An antibody Fv against a bacterial DUF2442 domain

The surface covered by this binder ran across a group of strands and loops rich in acidic side chains, with a short helix on one side and the end of the chain nearby. It belonged to our target, a bacterial DUF2442 domain-containing protein. Every structure and binding effect I describe was inferred by computation, and none was observed in an experiment.

The target sequence: MLRGQLPTSALAKSVAFDDSMMHVTLIDGRVISVPILWFPLLRDATSEQRKKYEIGGGGISLHWEDIDEDISVAGLMAGADMNSL

The starting antibody Fv: VH: DVQLQESGPSLVKPSQTLSLTCSVTGDSITSFFWSWIRKFPGNRLEYMGYVSLKGRAYYNPSLKSRISITRDTSKNQYYLDLNSVTTEDTATYYCANRSLYYWGQGTLVTVSA VL: DIVLTQSPATLSVTPGNSVSLSCRASQSVGLYFHWYQQKSHESPRLLIKAASILASGIPSRFSGSGSGTDFTLSINSVETEDFGMYFCQQKKSYTKTFGGGTKLEIK

A model of the two together, with the target as the first chain:
Amino acid sequence: MLRGQLPTSALAKSVAFDDSMMHVTLIDGRVISVPILWFPLLRDATSEQRKKYEIGGGGISLHWEDIDEDISVAGLMAGADMNSL
Amino acid sequence: DVQLQESGPSLVKPSQTLSLTCSVTGDSITSFFWSWIRKFPGNRLEYMGYVSLKGRAYYNPSLKSRISITRDTSKNQYYLDLNSVTTEDTATYYCANRSLYYWGQGTLVTVSA
Amino acid sequence: DIVLTQSPATLSVTPGNSVSLSCRASQSVGLYFHWYQQKSHESPRLLIKAASILASGIPSRFSGSGSGTDFTLSINSVETEDFGMYFCQQKKSYTKTFGGGTKLEIK
Repeated sequence: MLRGQLPTSALAKSVAFDDSMMHVTLIDGRVISVPILWFPLLRDATSEQRKKYEIGGGGISLHWEDIDEDISVAGLMAGADMNSL
Repeated sequence: DVQLQESGPSLVKPSQTLSLTCSVTGDSITSFFWSWIRKFPGNRLEYMGYVSLKGRAYYNPSLKSRISITRDTSKNQYYLDLNSVTTEDTATYYCANRSLYYWGQGTLVTVSA
Repeated sequence: DIVLTQSPATLSVTPGNSVSLSCRASQSVGLYFHWYQQKSHESPRLLIKAASILASGIPSRFSGSGSGTDFTLSINSVETEDFGMYFCQQKKSYTKTFGGGTKLEIK
């Protein structure tokens, strides 16, 4: 579902946070910015926990082992309703 | 669609090692963390542990001396080894991703003499 | 370990009526909390994640509420396919734990 609805090559390179938003930089240079509130596990996490992420599948997914949060990059491209895995 | 399938023996003798394989299709196992869960007779569920994107494992402390979770990315499989089993290890074993959204169908393993 | 206590152990309901299932955690788990359904001879199925977010494909008659230590799963107008076991699960700790389950059965 999610993958078939989005542009190809949406691969994450890095993640950053400010006070209200999560910013995911893609390998192709685009930045996807989404409210942290969409992800209650990240909202309740400390700044240090938010920084400890891993990129899976060469950019397909984002993982925070310490808080057990896993996010699809294709899901972020589709919007809040599709990325709430 | 991601699909998970457990395989391995259905009967294991006490003191032996219980070894199970989870075969993953529909995605690379490098895209997720992967877990083992078991369900005892009487419906109690126990989280056993997971293997990370880079192959590091986390184990439930109650099992830490007996459990090993490993993977083979070339076969798209990950594995459970549980050493020194007793009849109390009789359970249905499930593979799943760490978020517990994708589950295998489960395999009953009976430990008896 | 964080202990999850589900109540009631068994809940009998006539299809069409609404029910609520309770789960209490021995310490705060914040929103690191999920609900699962398991029907006879099936694998567990994720219903609700992060206490209140409906999983993909789950009917809107299911809803979840709560945070911290007290959590509720509600089923509005129970259907015959809803009978089975319901488990709560916390993932605040690396060692995830499950509640003992509530059996939902026909009255």

Binder residues carry H: or L: for the heavy or light chain, and target residues have no prefix. Numbering runs sequentially along each chain. A script chose the changes, and each mutant was built on and compared with the best design so far, the current lead.

We began with H:R98Y, in CDR-H3. The arginine formed salt bridges with D68 and D70, hydrogen-bonded to the backbone of W64 and E65, and lay against E65 and D68. This mutant was predicted to underperform the current lead in binding. It had no reliable docked position, plausibly because a neutral ring could not pair with those carboxylates.

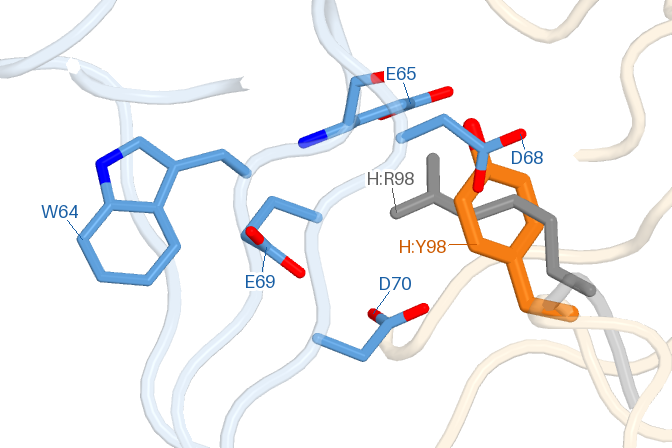
H:R98Y laid onto the earlier pose near E65, D68 and D70, with the old side chain gray, the new one orange and target residues blue. In every panel, a dashed line is a polar contact in that particular model; the text follows the consensus of the predictions, so the two can differ.

H:F33Y/H:R98Q changed that arginine together with a CDR-H1 phenylalanine that rested on H63 and E65. In the model, the complex formed less readily, and its arrangement was uncertain. Losing the positive charge was again a likely cause, though I could not separate it from the added hydroxyl.

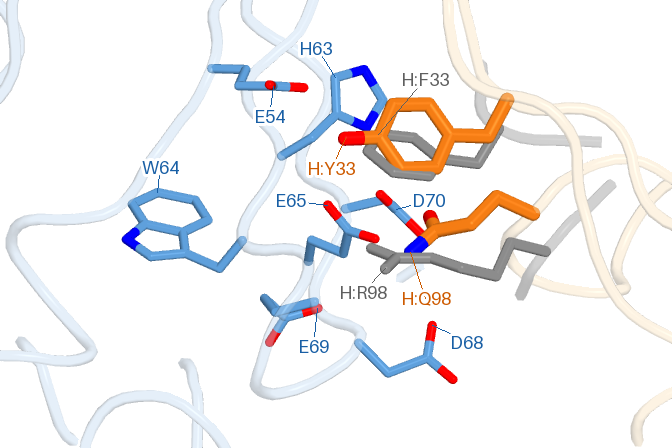
H:F33Y/H:R98Q superimposed on the earlier pose, with H63, E65, D68 and D70.

On the light chain, L:L31Y replaced a CDR-L1 leucine that only grazed P40, L41, R43 and D44. Against the current lead, it roughly tied on predicted affinity and was not kept. The tyrosine stayed just as peripheral, while H:S99 gained a hydrogen bond to the L85 backbone. Extra bulk here apparently offered little.

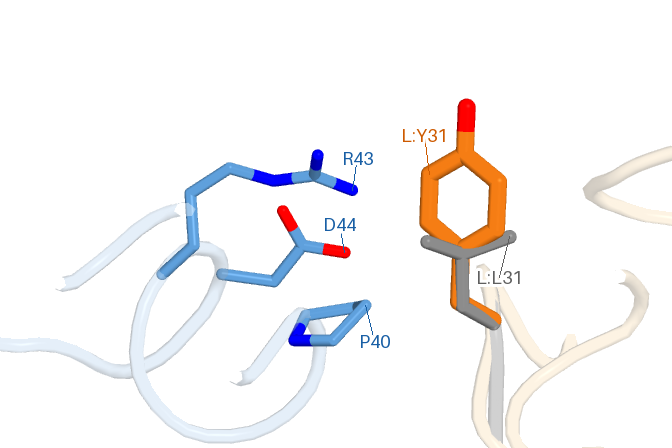
L:L31Y beside P40, R43 and D44.

Next door, L:Y32L replaced a tyrosine that packed against L41 and I67. The mutant was expected to bind about as well as the current lead, which stayed in place. Leucine kept L41 but lost I67, and H:L53 picked up G56. A smaller hydrophobic group seemed adequate in this setting.

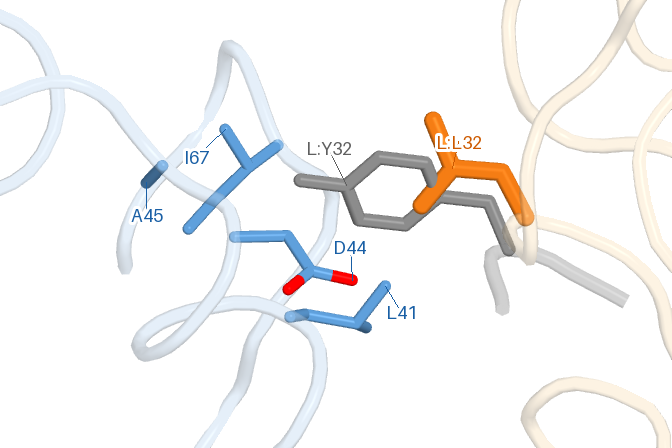
L:Y32L with L41, D44 and I67.

L:K96E reversed the charge of a CDR-L3 lysine that was paired with D68. It fell behind the current lead in computed binding. No dependable pose emerged, and I suspect the glutamate was repelled by the aspartate that had attracted the lysine.

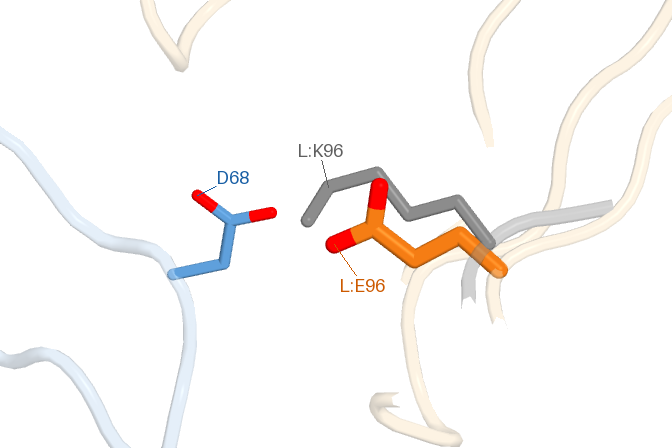
L:K96E overlaid on the earlier pose near D68.

In the same loop, L:Y94W replaced a tyrosine that lay on D66 and hydrogen-bonded to it. With this change, the complex was predicted to form less readily. The model could not place the binder with confidence. Perhaps the larger, more hydrophobic indole suited this acidic edge poorly.

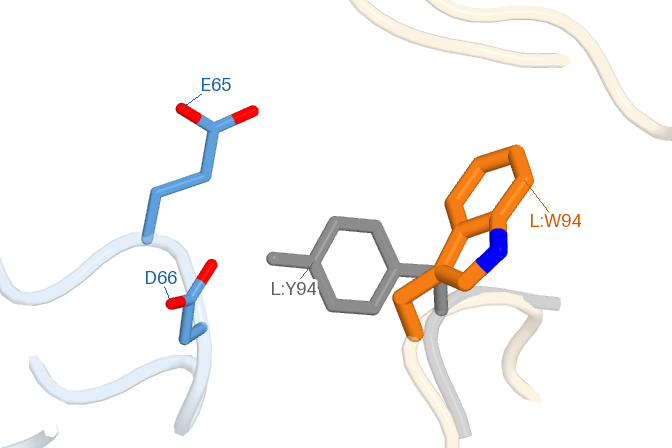
L:Y94W laid onto the earlier pose beside E65 and D66.

H:T30Q altered a CDR-H1 residue that made a backbone-to-backbone hydrogen bond with G57. On modelled affinity it was about a draw, and the threonine stayed. Glutamine made the same bond, which probably explains the tolerance, since that contact did not involve the side chain.

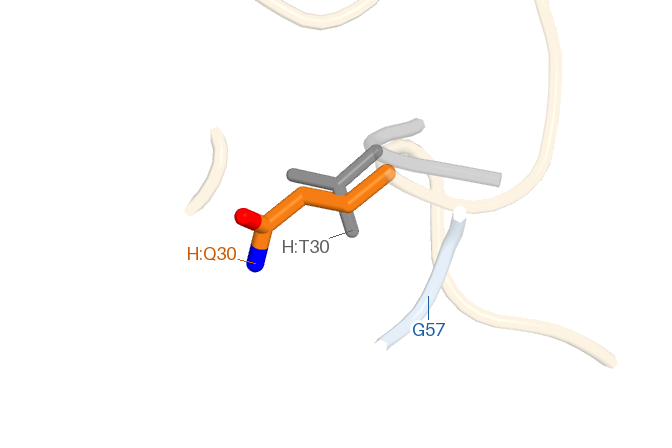
H:T30Q next to G57.

L:K49A shortened a framework lysine that leaned on S84 and hydrogen-bonded to the backbone of L85, the target's terminal residue. The prediction was looser binding than the current lead's. The docking became uncertain, possibly because a methyl group could neither reach the tail nor donate a hydrogen bond.

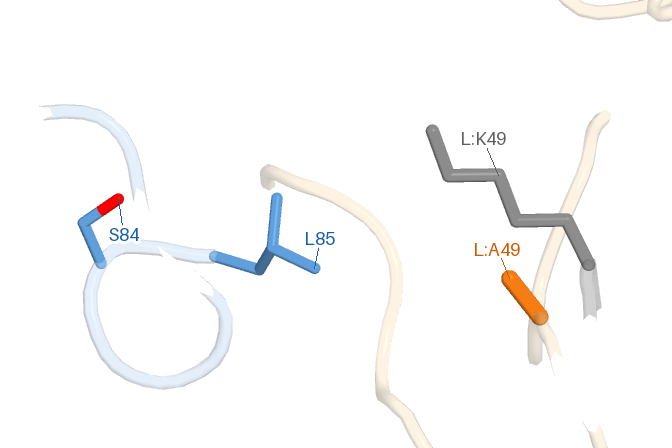
L:K49A with S84 and L85.

H:F32V/H:F33V exchanged neighboring aromatic rings for valines. Both rings had touched H63, and H:F33 also covered E65. This mutant was computed to underperform the current lead, with no trustworthy pose. Short, branched side chains may have left that surface uncovered, though neither change was tested alone.

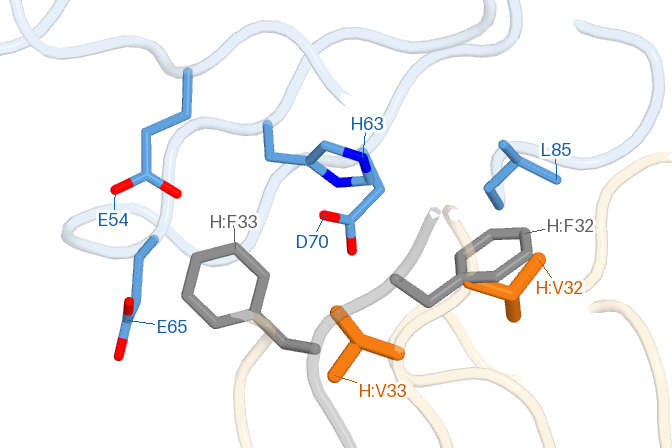
H:F32V/H:F33V near H63, E65 and D70.

L:K49G removed the side chain that reached S84 and L85. The modelled complex formed less readily and had no well-defined geometry. As with alanine, the likely cost was the lysine's reach and charge.

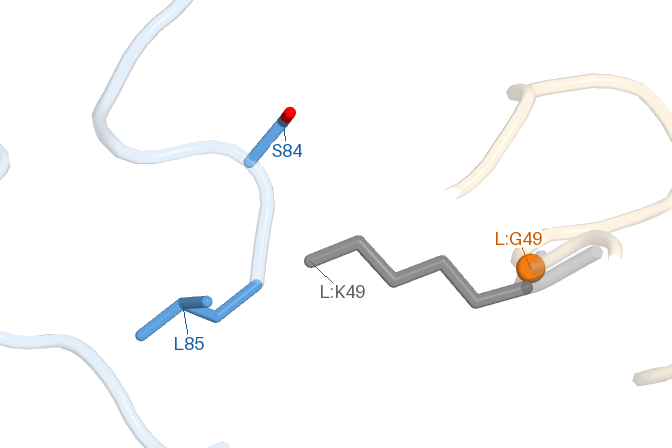
L:K49G superimposed on the earlier pose near S84 and L85.

H:F33D/H:L53A put a carboxylate where the ring had met H63 and E65, and trimmed a CDR-H2 leucine that packed on E54 and H63. It lost to the current lead on predicted affinity, and its placement was unreliable. Repulsion from E65, lost leucine packing, or both could have been responsible.

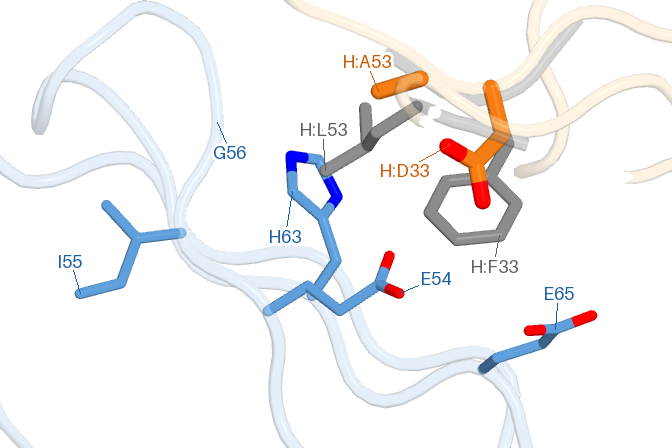
H:F33D/H:L53A overlaid on the earlier pose with E54, H63 and E65.

L:K49S/L:K96M neutralized both the lysine at S84 and L85 and the one paired with D68. It was expected to bind less tightly than the current lead, still the starting design. No convincing pose appeared. That agreed with the earlier replacements of each lysine, although their shares here were unknown.

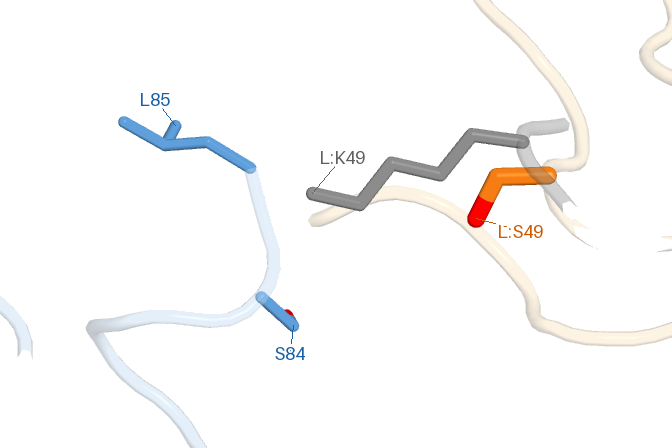
L:K49S laid onto the earlier pose beside S84 and L85.

L:L31D returned to the leucine at the fringe of P40, L41, R43 and D44. This mutant outperformed the current lead in predicted binding and took its place. The aspartate packed on P40 and formed a salt bridge with R43, despite sitting near the like-charged D44. L:Y32 gained packing on P40 and a hydrogen bond to D44, and L:K91 met L41. Meanwhile L:I53 left P40, and L:Y94 lost its hydrogen bond to D66. Pairing with R43, which neither leucine nor tyrosine offered, probably anchored the loop against the helix.

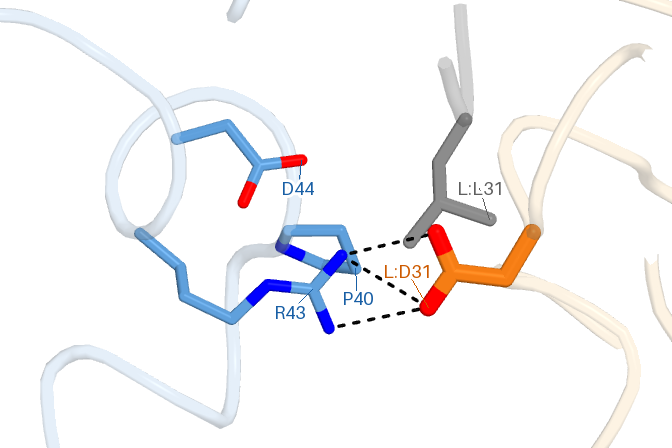
L:L31D with P40, R43 and D44.

On that background came L:Y94K, at a tyrosine that now only brushed E65 and D66. The complex was computed to form more readily, and this became the current lead. The lysine itself scarcely reached E65, while H:R98 gained packing on D70 and L:Y32 on D44. Direct contacts did not really explain the gain. Longer-range attraction to the acidic loop, which tryptophan could not provide, was one possibility.

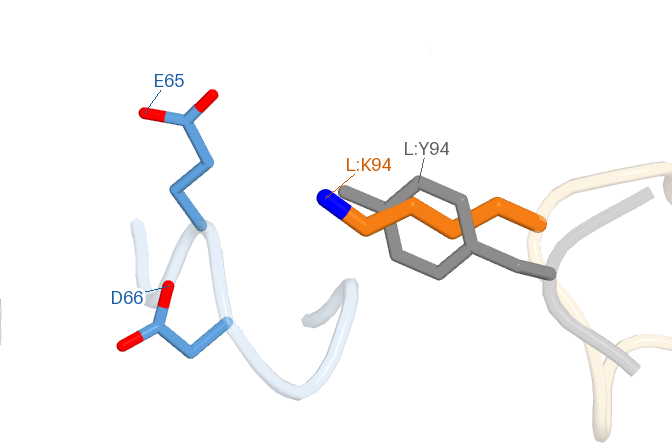
L:Y94K near E65 and D66.

H:D27Y/H:F33R changed a CDR-H1 aspartate that hardly touched I60, along with the phenylalanine on H63 and E65. It won on predicted affinity, and both changes were carried forward. The tyrosine packed on I60. The arginine gave up H63 but lay along E65 and formed salt bridges with E65, D68 and D70. Elsewhere, H:K54 paired with E54 and L:K91 with E69, while H:R98 lost its backbone hydrogen bonds and its packing on D68. Better charge matching and new hydrophobic contact may both have helped, but I could not divide the credit.

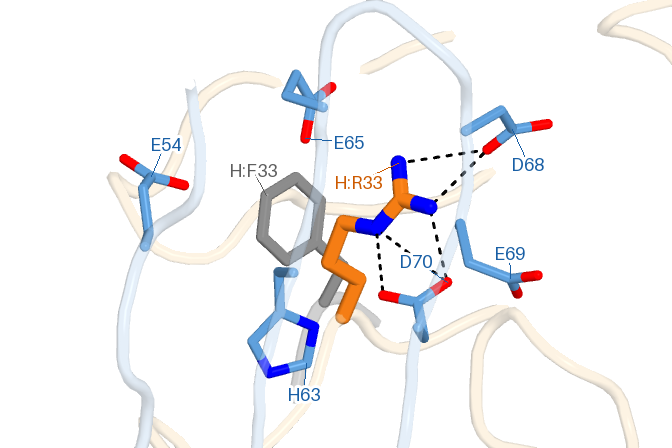
H:F33R among H63, E65, D68 and D70.

H:S31N/L:D31S changed a serine whose backbone hydrogen-bonded to S61 and H63, and the aspartate that sat on P40 and paired with R43. The mutant was predicted to bind far less tightly than the current lead. Asparagine kept the backbone bonds, added a hydrogen bond to the G57 backbone and packed on I60. The new serine hydrogen-bonded to D44 but lost R43 and P40. L:Y32 also lost its P40 packing and D44 hydrogen bond, and H:K54 parted from E54, although H:R98 and L:K91 made more contact with D68. I suspected the missing R43 salt bridge, but the asparagine could have contributed too.

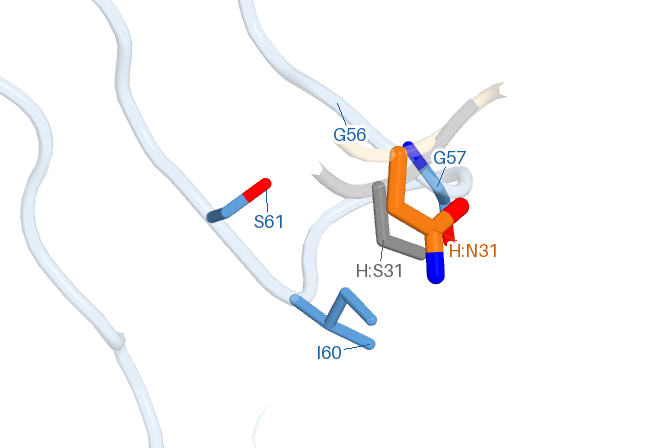
H:S31N with G57, I60 and S61.

H:R33K swapped one positive side chain for another, where arginine lay along E65 and paired with E65, D68 and D70. In computed binding, it fell far short of the current lead. Lysine kept those salt bridges but lost the packing on E65. Arginine's broad, flat guanidinium may have fitted the acidic cluster better than a compact amine, though the contacts only partly explained so large a drop.

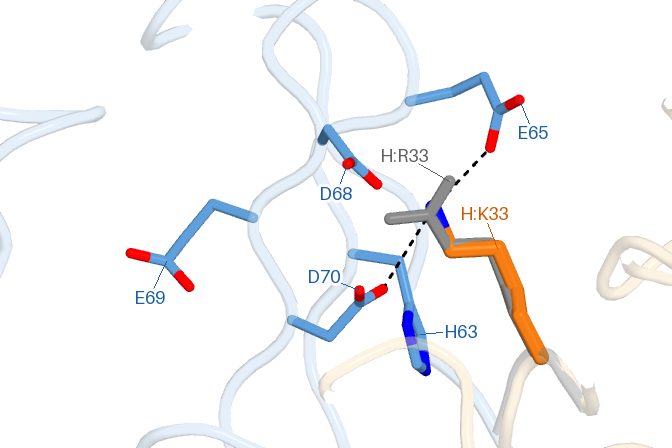
H:R33K among E65, D68 and D70.

The best design overall therefore carried H:D27Y/H:F33R/L:L31D/L:Y94K. It was predicted to bind far better than the start, with moderate confidence in its interface.

Its sequence: VH: DVQLQESGPSLVKPSQTLSLTCSVTGYSITSFRWSWIRKFPGNRLEYMGYVSLKGRAYYNPSLKSRISITRDTSKNQYYLDLNSVTTEDTATYYCANRSLYYWGQGTLVTVSA VL: DIVLTQSPATLSVTPGNSVSLSCRASQSVGDYFHWYQQKSHESPRLLIKAASILASGIPSRFSGSGSGTDFTLSINSVETEDFGMYFCQQKKSKTKTFGGGTKLEIK

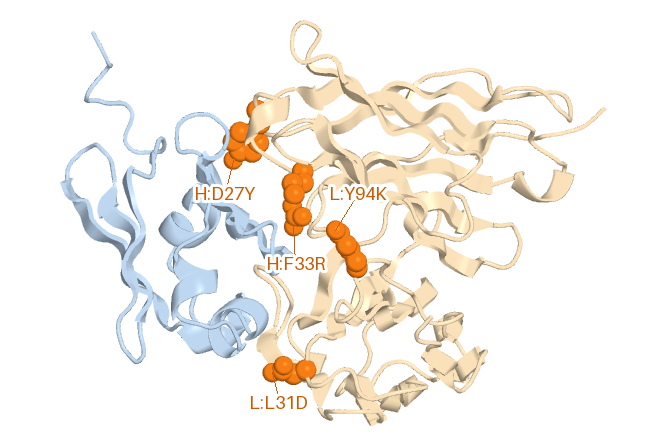
The whole final complex, with the target pale blue, the binder pale orange and the side chains that differ from the start as orange spheres.

So what did this target want? The predictions favored positive side chains facing its acidic stretch: H:R33 and H:R98 at E65, D68 and D70, L:K91 at E69, and lysine at L:94 nearby. At the helix they favored the opposite charge, with L:D31 meeting R43 and L:Y32 covering P40 and L41. The best model also had H:Y27 on I60, H:F32 and H:L53 on H63, and backbone hydrogen bonds from H:T30 and H:S31, with glutamine tolerated at H:30.

The predictions argued against neutralizing H:R98, putting an acid at L:96 or tryptophan at L:94, and shortening L:K49, although L:K49 and L:K96 were no longer among the main contacts in the best model. They also argued against treating positive residues as interchangeable, since at H:33 they strongly favored arginine over lysine.